# Side-chain swaps in a minibinder against an Achromobacter YrhB domain-containing protein

The starting design is a 93-residue minibinder that rests mainly through helices 1 and 4 on its target, a YrhB domain-containing protein from Achromobacter.

Target: MDIDEARAVAEFYIAENMHPALQDSYIIVDDGVIVTRVGWYFPYQSRAYMETGNIDFALVGNWPIFVGIDGSCSGGAIPDLRVK

Starting binder: SLRKKMEKFIAKLLKVSLKLNGPEDKEPFLEAVEEFYDLVEEILDEKPGSKKLKKLLKEAEELIEEVKEMEVDDLDEAPKELKEIIKEVKKQL

Co-folded model of the target and the binder:
Amino acid sequence: MDIDEARAVAEFYIAENMHPALQDSYIIVDDGVIVTRVGWYFPYQSRAYMETGNIDFALVGNWPIFVGIDGSCSGGAIPDLRVK
Amino acid sequence: SLRKKMEKFIAKLLKVSLKLNGPEDKEPFLEAVEEFYDLVEEILDEKPGSKKLKKLLKEAEELIEEVKEMEVDDLDEAPKELKEIIKEVKKQL
Repeated sequence: MDIDEARAVAEFYIAENMHPALQDSYIIVDDGVIVTRVGWYFPYQSRAYMETGNIDFALVGNWPIFVGIDGSCSGGAIPDLRVK
Repeated sequence: SLRKKMEKFIAKLLKVSLKLNGPEDKEPFLEAVEEFYDLVEEILDEKPGSKKLKKLLKEAEELIEEVKEMEVDDLDEAPKELKEIIKEVKKQL
């Protein structure tokens, strides 16, 4: 699995498990992706916040989505950077 | 302007919060809260009689002290508190 495939898995995870407000969506923040030898950590944020700067929409305290090279996917993943 | 500085700080906070993910991220988060504290002081210098800004500055200081004692597993609560303080400071601009 490459990073583009992993990103698609994370996007699917968002679509299946998260429920933004009707006019919003949650998107992956590419600048914050952490690459490790066992997988990828995909941070995500409100599109509405990213487009408007309105802090009312900002997600805070949300752990990233982890996608393993084995195809596993989990939310709330506190990164373990000891596995580089 | 101070409003533009606040918007740049919010963008920086989100970047730090999106990386708030492991033990090594606690120190960058503390740095971000300390920068916010400094920004509130700058705003207060322009509005020195504001009791609300003085209270918010104290709340930011208290948050810094709380984060120093937090475990990584509990650290997700701190950005939520900071977000509320930022929202109140924006009302004073």

Helix 1 lies against target Val29, Gln45 and Tyr49, while helix 4 covers target Ile55, Asp56, Ala58, Val60, Gly61 and Trp63. All structures and outcomes here are computed, with no experiment behind them.

Each mutant is built on the template, meaning the best design so far, and compared with it. Residues belong to the binder unless marked as the target's.

## Lys4→Val/Gly22→Lys

Lys4 in helix 1 has no lasting target contact, and loop residue Gly22 grazes target Trp63. The mutant scores about level with the template, which stays. Val4 also lacks a steady partner, Lys22 meets target Ile34 and Pro79, and Leu75 reaches target Trp63, so extra contact alone need not help.

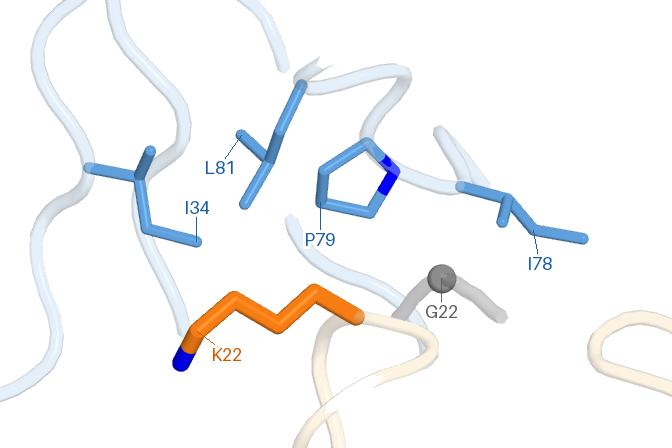
Gly22→Lys near target Ile34, Ile78, Pro79 and Leu81, with the old residue gray, the new orange and the target's blue. Throughout, dashed lines are the polar contacts of just the one model drawn; a bond that most other predictions lack is treated as absent in the text.

## Lys83→Thr/Ile86→Met

In helix 4, Lys83 lies across target Ile55, Asp56 and Val60 and hydrogen-bonds to the target backbone at Asp56 and Ala58. Ile86 leans on target Ile55. The pair is predicted to impair binding, and the binder cannot be placed reliably. Threonine is probably too short for lysine's hydrogen bonds, though methionine may contribute.

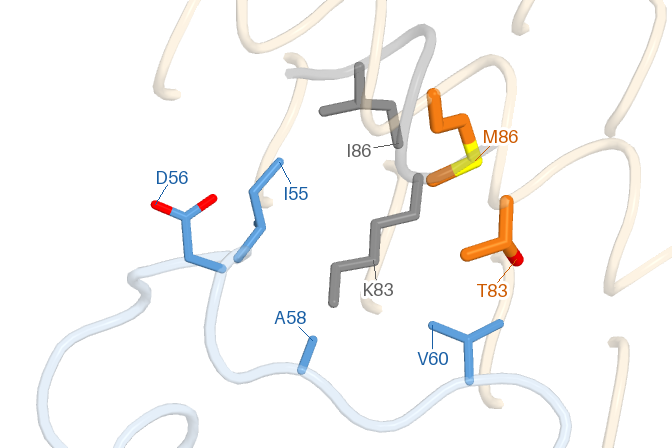
Lys83→Thr/Ile86→Met beside target Ile55, Asp56, Ala58 and Val60.

## Leu20→Gly/Lys47→Glu

Both positions are in loops: Leu20 brushes target Trp63, and Lys47 has no steady target partner. This mutant scores below the template, with no dependable binding geometry. Losing leucine may unsettle the loop after helix 1, but the charge reversal could also matter.

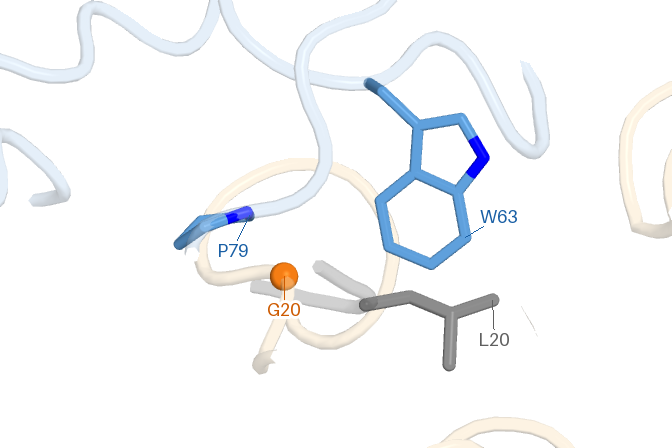
Leu20→Gly near target Trp63 and Pro79.

## Glu24→Val/Asp76→Pro

Glu24 in helix 2 skims target Leu81, and Asp76 in helix 4 sits on target Gly61 and Trp63. The mutant scores above the template and replaces it. The binder shifts, with Val24 meeting target Trp63, Pro79 and Leu81 while Pro76 keeps aspartate's partners. A nonpolar ring plausibly suits the tryptophan better than a carboxylate does, although neither swap is tested alone.

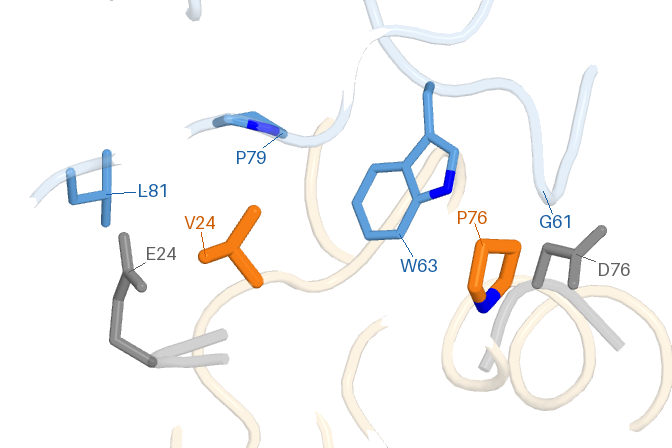
Glu24→Val/Asp76→Pro with target Gly61, Trp63, Pro79 and Leu81.

## Lys8→Glu/Val72→Pro

Lys8 in helix 1 makes no steady target contact, while Val72 in helix 4 now rests on target Trp63. The result falls far below the template. Glu8 remains off the interface, and Pro72 only grazes the tryptophan. Weaker packing there is a likely cause, perhaps because proline constrains the backbone.

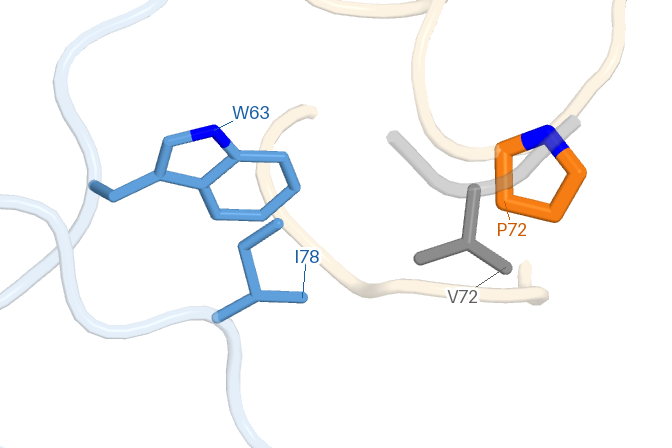
Val72→Pro beside target Trp63 and Ile78.

## Leu13→Phe/Leu14→Val

In helix 1, Leu13 just reaches target Tyr49, and Leu14 lies against target Tyr49 and Met50. These swaps are predicted to improve binding, and both carry forward.

Phe13 covers target Ile55 and Val60, while Val14 retains target Tyr49. Ser17 gains target Val60 and Lys80 gains target Gly61, although Lys83 lets go of target Asp56. The aromatic ring probably fills out the hydrophobic patch, and the smaller valine may help the helix settle.

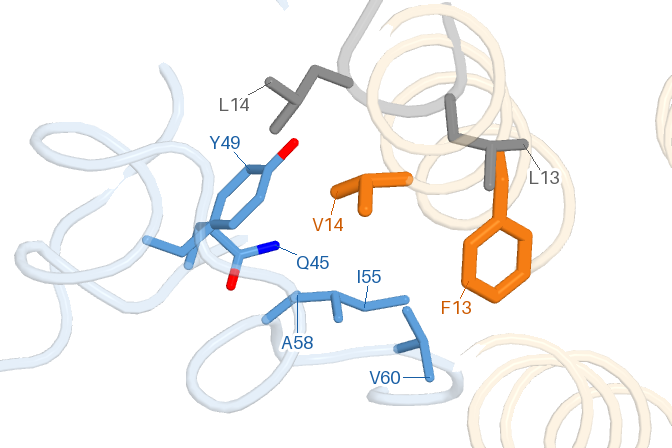
Leu13→Phe/Leu14→Val with target Gln45, Tyr49, Ile55, Ala58 and Val60, the old binder overlaid on the new pose.

## Phe13→Leu/Gly22→Glu

Phe13 sits on target Ile55 and Val60, and Gly22 lightly touches target Trp63 and Pro79. Predicted binding suffers badly. The binder moves, Leu13 has no steady contact, and Glu22 merely skims target Leu81. This supports a role for the ring, though replacing a loop glycine could also cost something.

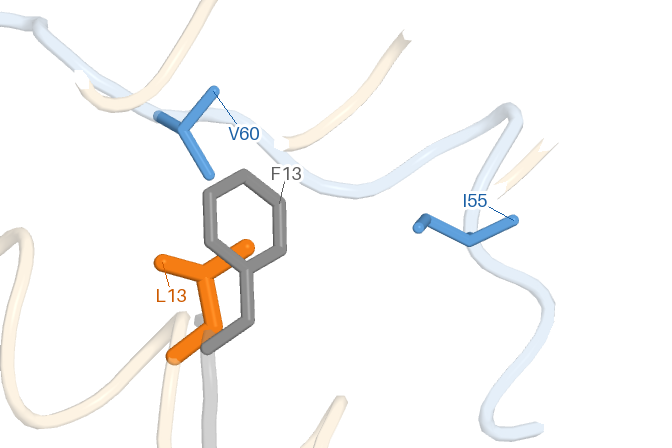
Phe13→Leu beside target Ile55 and Val60.

## Val24→Glu/Asp73→Leu

In the current template Val24 has no lasting target contact, and Asp73 in helix 4 grazes target Ile78. The mutant scores far above the template and takes its place.

Leu73 nestles against target Ile78, and the restored Glu24 brushes target Leu81. Lys19 gains a salt bridge to target Asp31, and Asn21 meets target Pro79. Pairing leucine with isoleucine is a plausible source of the gain, though valine's removal from a noncontacting position may help too.

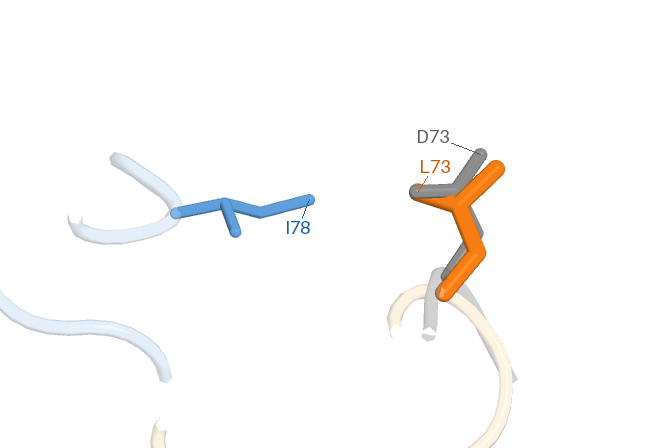
Asp73→Leu beside target Ile78.

## Ile10→Val/Leu20→Val

Ile10 in helix 1 contacts target Ile55, and Leu20 sits at the edge of target Trp63. Shortening both is predicted to impair binding severely. Each valine keeps its predecessor's partner, but Lys19 loses its bridge to target Asp31. The local contacts do not explain so large a drop.

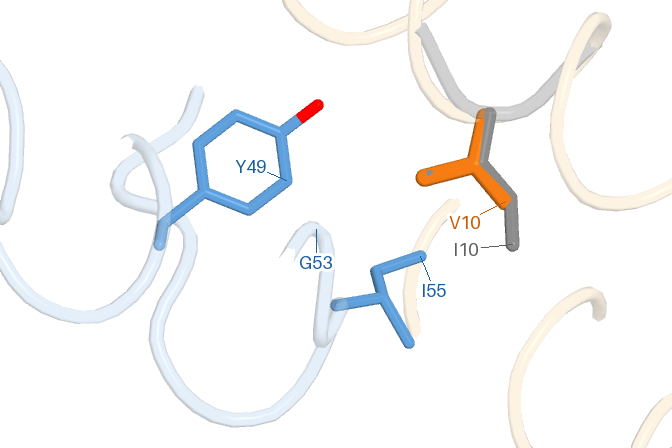
Ile10→Val near target Tyr49, Gly53 and Ile55.

## Pro76→Leu/Pro79→Val

Along helix 4, Pro76 covers target Gly61 and Trp63, and the binder's Pro79 rests on target Val60. This pair scores far below the template. Leu76 keeps only the glycine, Val79 retains its partner, and Lys80 loses target Val60 and Gly61. The compact prolines may let this stretch sit close to the target.

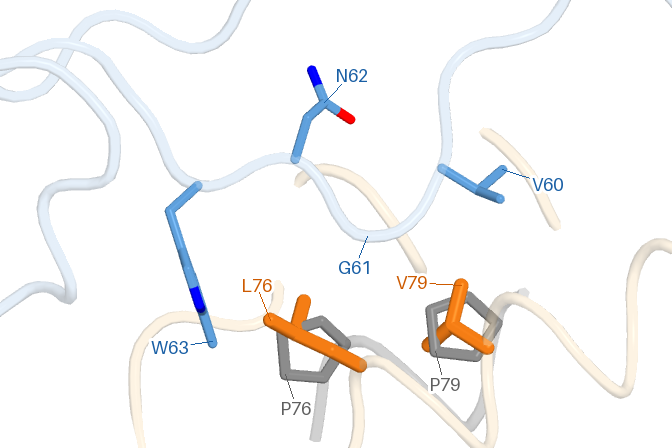
Pro76→Leu/Pro79→Val along target Val60, Gly61, Asn62 and Trp63.

## Leu18→Lys/Leu20→Phe

Leu18 in helix 1 lies against target Val29 and Pro43, while Leu20 grazes target Trp63. A large loss in predicted binding follows. Lys18 only skims target Gln45, Leu59 and Asn62, and Phe20 remains marginal. Lys19 also loses target Asp31, and Lys80 loses target Val60. A charged side chain probably fits leucine's nonpolar site poorly.

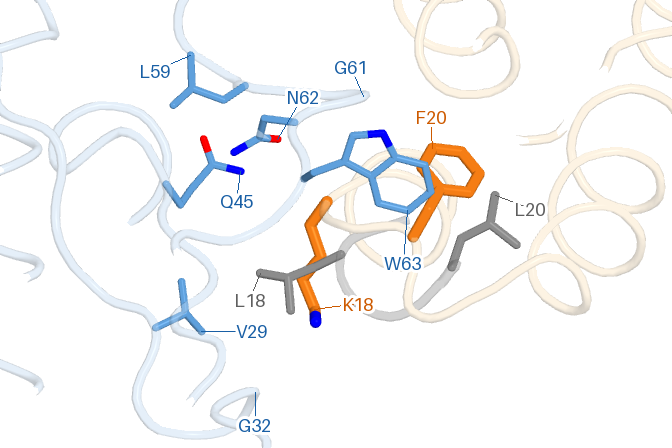
Leu18→Lys/Leu20→Phe among target residues including Val29, Gln45, Leu59, Asn62 and Trp63.

## Leu73→Met/Pro76→Leu

Leu73 touches target Ile78, and Pro76 spans target Gly61 and Trp63. The mutant lands far below the template. Met73 holds the isoleucine, but Leu76 keeps only the tryptophan, and Lys19 and Asn21 lose target Asp31 and Pro79, respectively. Both Leu76 mutants drop one of proline's partners, suggesting a shape mismatch.

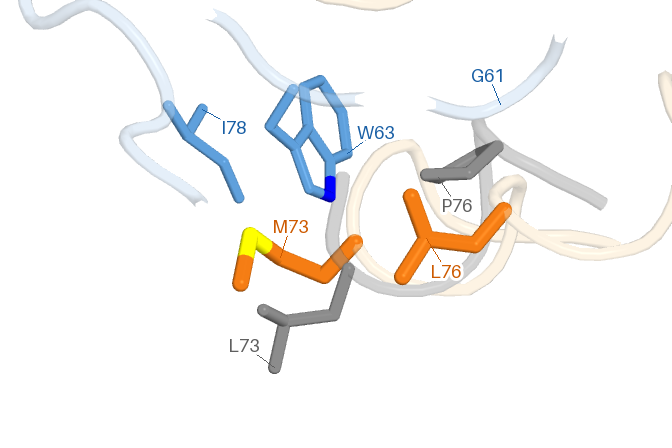
Leu73→Met/Pro76→Leu with target Gly61, Trp63 and Ile78.

## Leu18→Ile/Val72→Phe

Leu18 meets target Val29 and Pro43, and Val72 meets target Trp63. Together the swaps are predicted to impair binding greatly. Yet both new residues keep those partners, and Asn21 adds target Ile34. The contacts leave this unexplained, though altered branching or bulk may strain the fit.

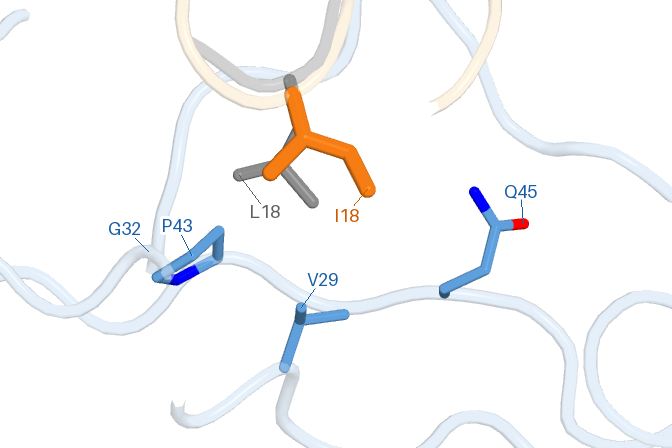
Leu18→Ile near target Val29, Gly32, Pro43 and Gln45.

## Glu24→Leu/Pro76→Glu

Glu24 brushes target Leu81, while Pro76 sits on target Gly61 and Trp63. This combination scores far below the template.

Glu76 scarcely reaches either partner, and Leu24 meets target Trp63. Asn21 trades target Pro79 for target Trp63 and a hydrogen bond to the backbone of target Asn62. Binder Pro79 replaces Lys80 against target Gly61, and the Lys19 salt bridge disappears. Charge at position 76 again looks unfavorable, though Leu24 may share responsibility.

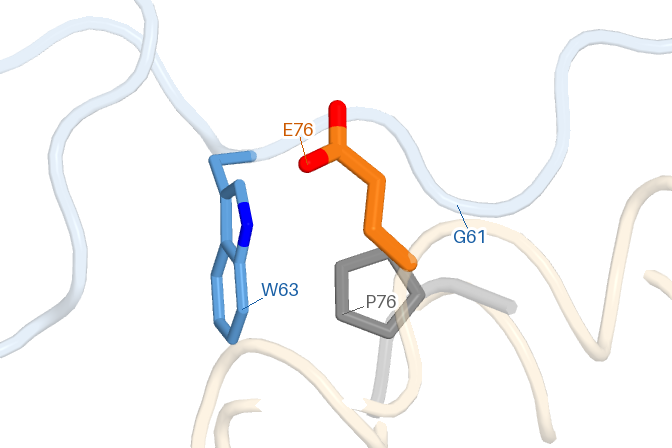
Pro76→Glu beside target Gly61 and Trp63.

## Leu20→Asp/Lys87→Arg

Leu20 lightly contacts target Trp63, and Lys87 in helix 4 forms a salt bridge with target Asp56. Predicted binding drops steeply. Arg87 preserves that bridge, but the binder shifts and Asp20 grazes target Leu81. Leu75 and Pro79 gain target Trp63 and Gly61, while Leu18, Lys19 and Asn21 lose target Val29, Asp31 and Pro79, respectively. The losses cluster around position 20, suggesting a disturbed loop.

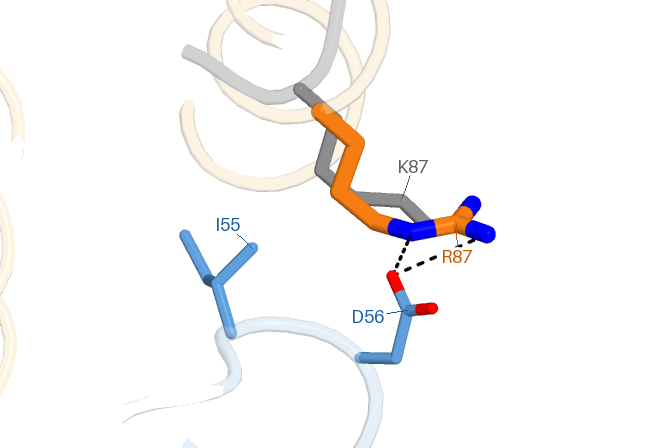
Lys87→Arg beside target Ile55 and Asp56.

## Val72→Glu/Lys83→Leu

Val72 rests on target Trp63, while Lys83 crosses target Ile55 and Val60 and hydrogen-bonds to the backbone of target Ala58. The mutant scores far below the template, and its placement is uncertain. Either swap could be responsible: glutamate brings charge to a nonpolar contact, and leucine's side chain cannot donate a hydrogen bond.

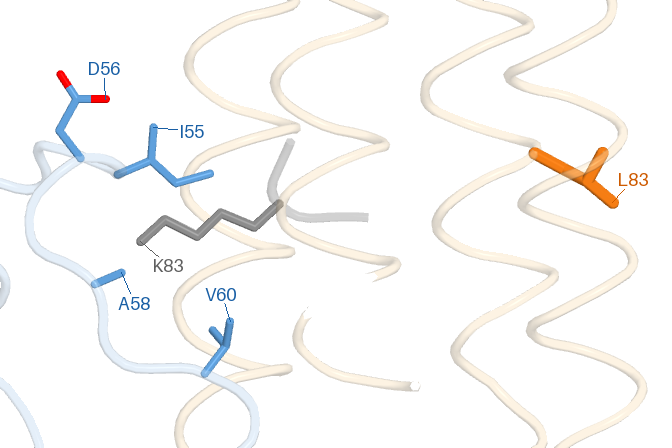
Lys83→Leu with target Ile55, Asp56, Ala58 and Val60, the mutant overlaid on the template's pose.

## What this target wants from a binder

The best design overall is the Val24→Glu/Asp73→Leu mutant, which differs from the start by Leu13→Phe/Leu14→Val/Asp73→Leu/Asp76→Pro. It scores far above the start and has a confidently predicted interface.

Final binder: SLRKKMEKFIAKFVKVSLKLNGPEDKEPFLEAVEEFYDLVEEILDEKPGSKKLKKLLKEAEELIEEVKEMEVLDLPEAPKELKEIIKEVKKQL

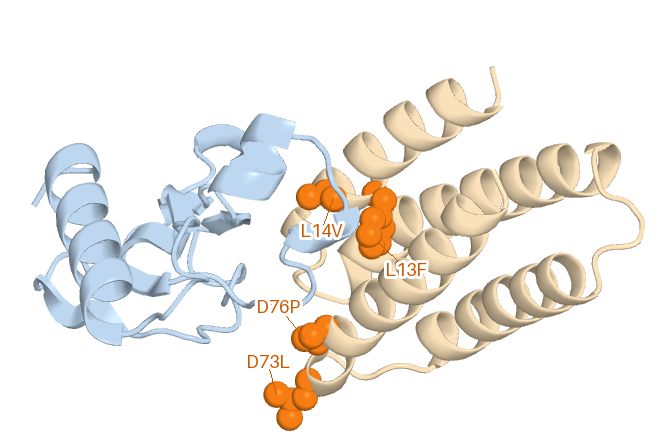
The final complex, with the target pale blue, the binder pale orange and side chains that differ from the start as orange spheres.

The predictions favor closely fitted nonpolar side chains on two helices. On helix 1, that means aromatic Phe13 over target Ile55 and Val60, with aliphatic Ile10 on target Ile55, Val14 on target Tyr49, and Leu18 on target Val29 and Pro43. On helix 4, they favor compact Val72 and Pro76 at target Trp63, Leu73 at target Ile78, Pro79 at target Val60, and Ile86 at target Ile55. Lysines supply the polar links: Lys19 to target Asp31, Lys87 to target Asp56, and Lys83 to the backbone of target Ala58.

They disfavor charge at positions 18, 72, 73 and 76, and replacement of Lys83 or of Leu20, despite the latter's slight contact. Even hydrophobic substitutes at 10, 18 and 72 appear in poorly scoring mutants, so shape seems to matter alongside polarity. Because the swaps come in pairs, each single-position preference remains an inference.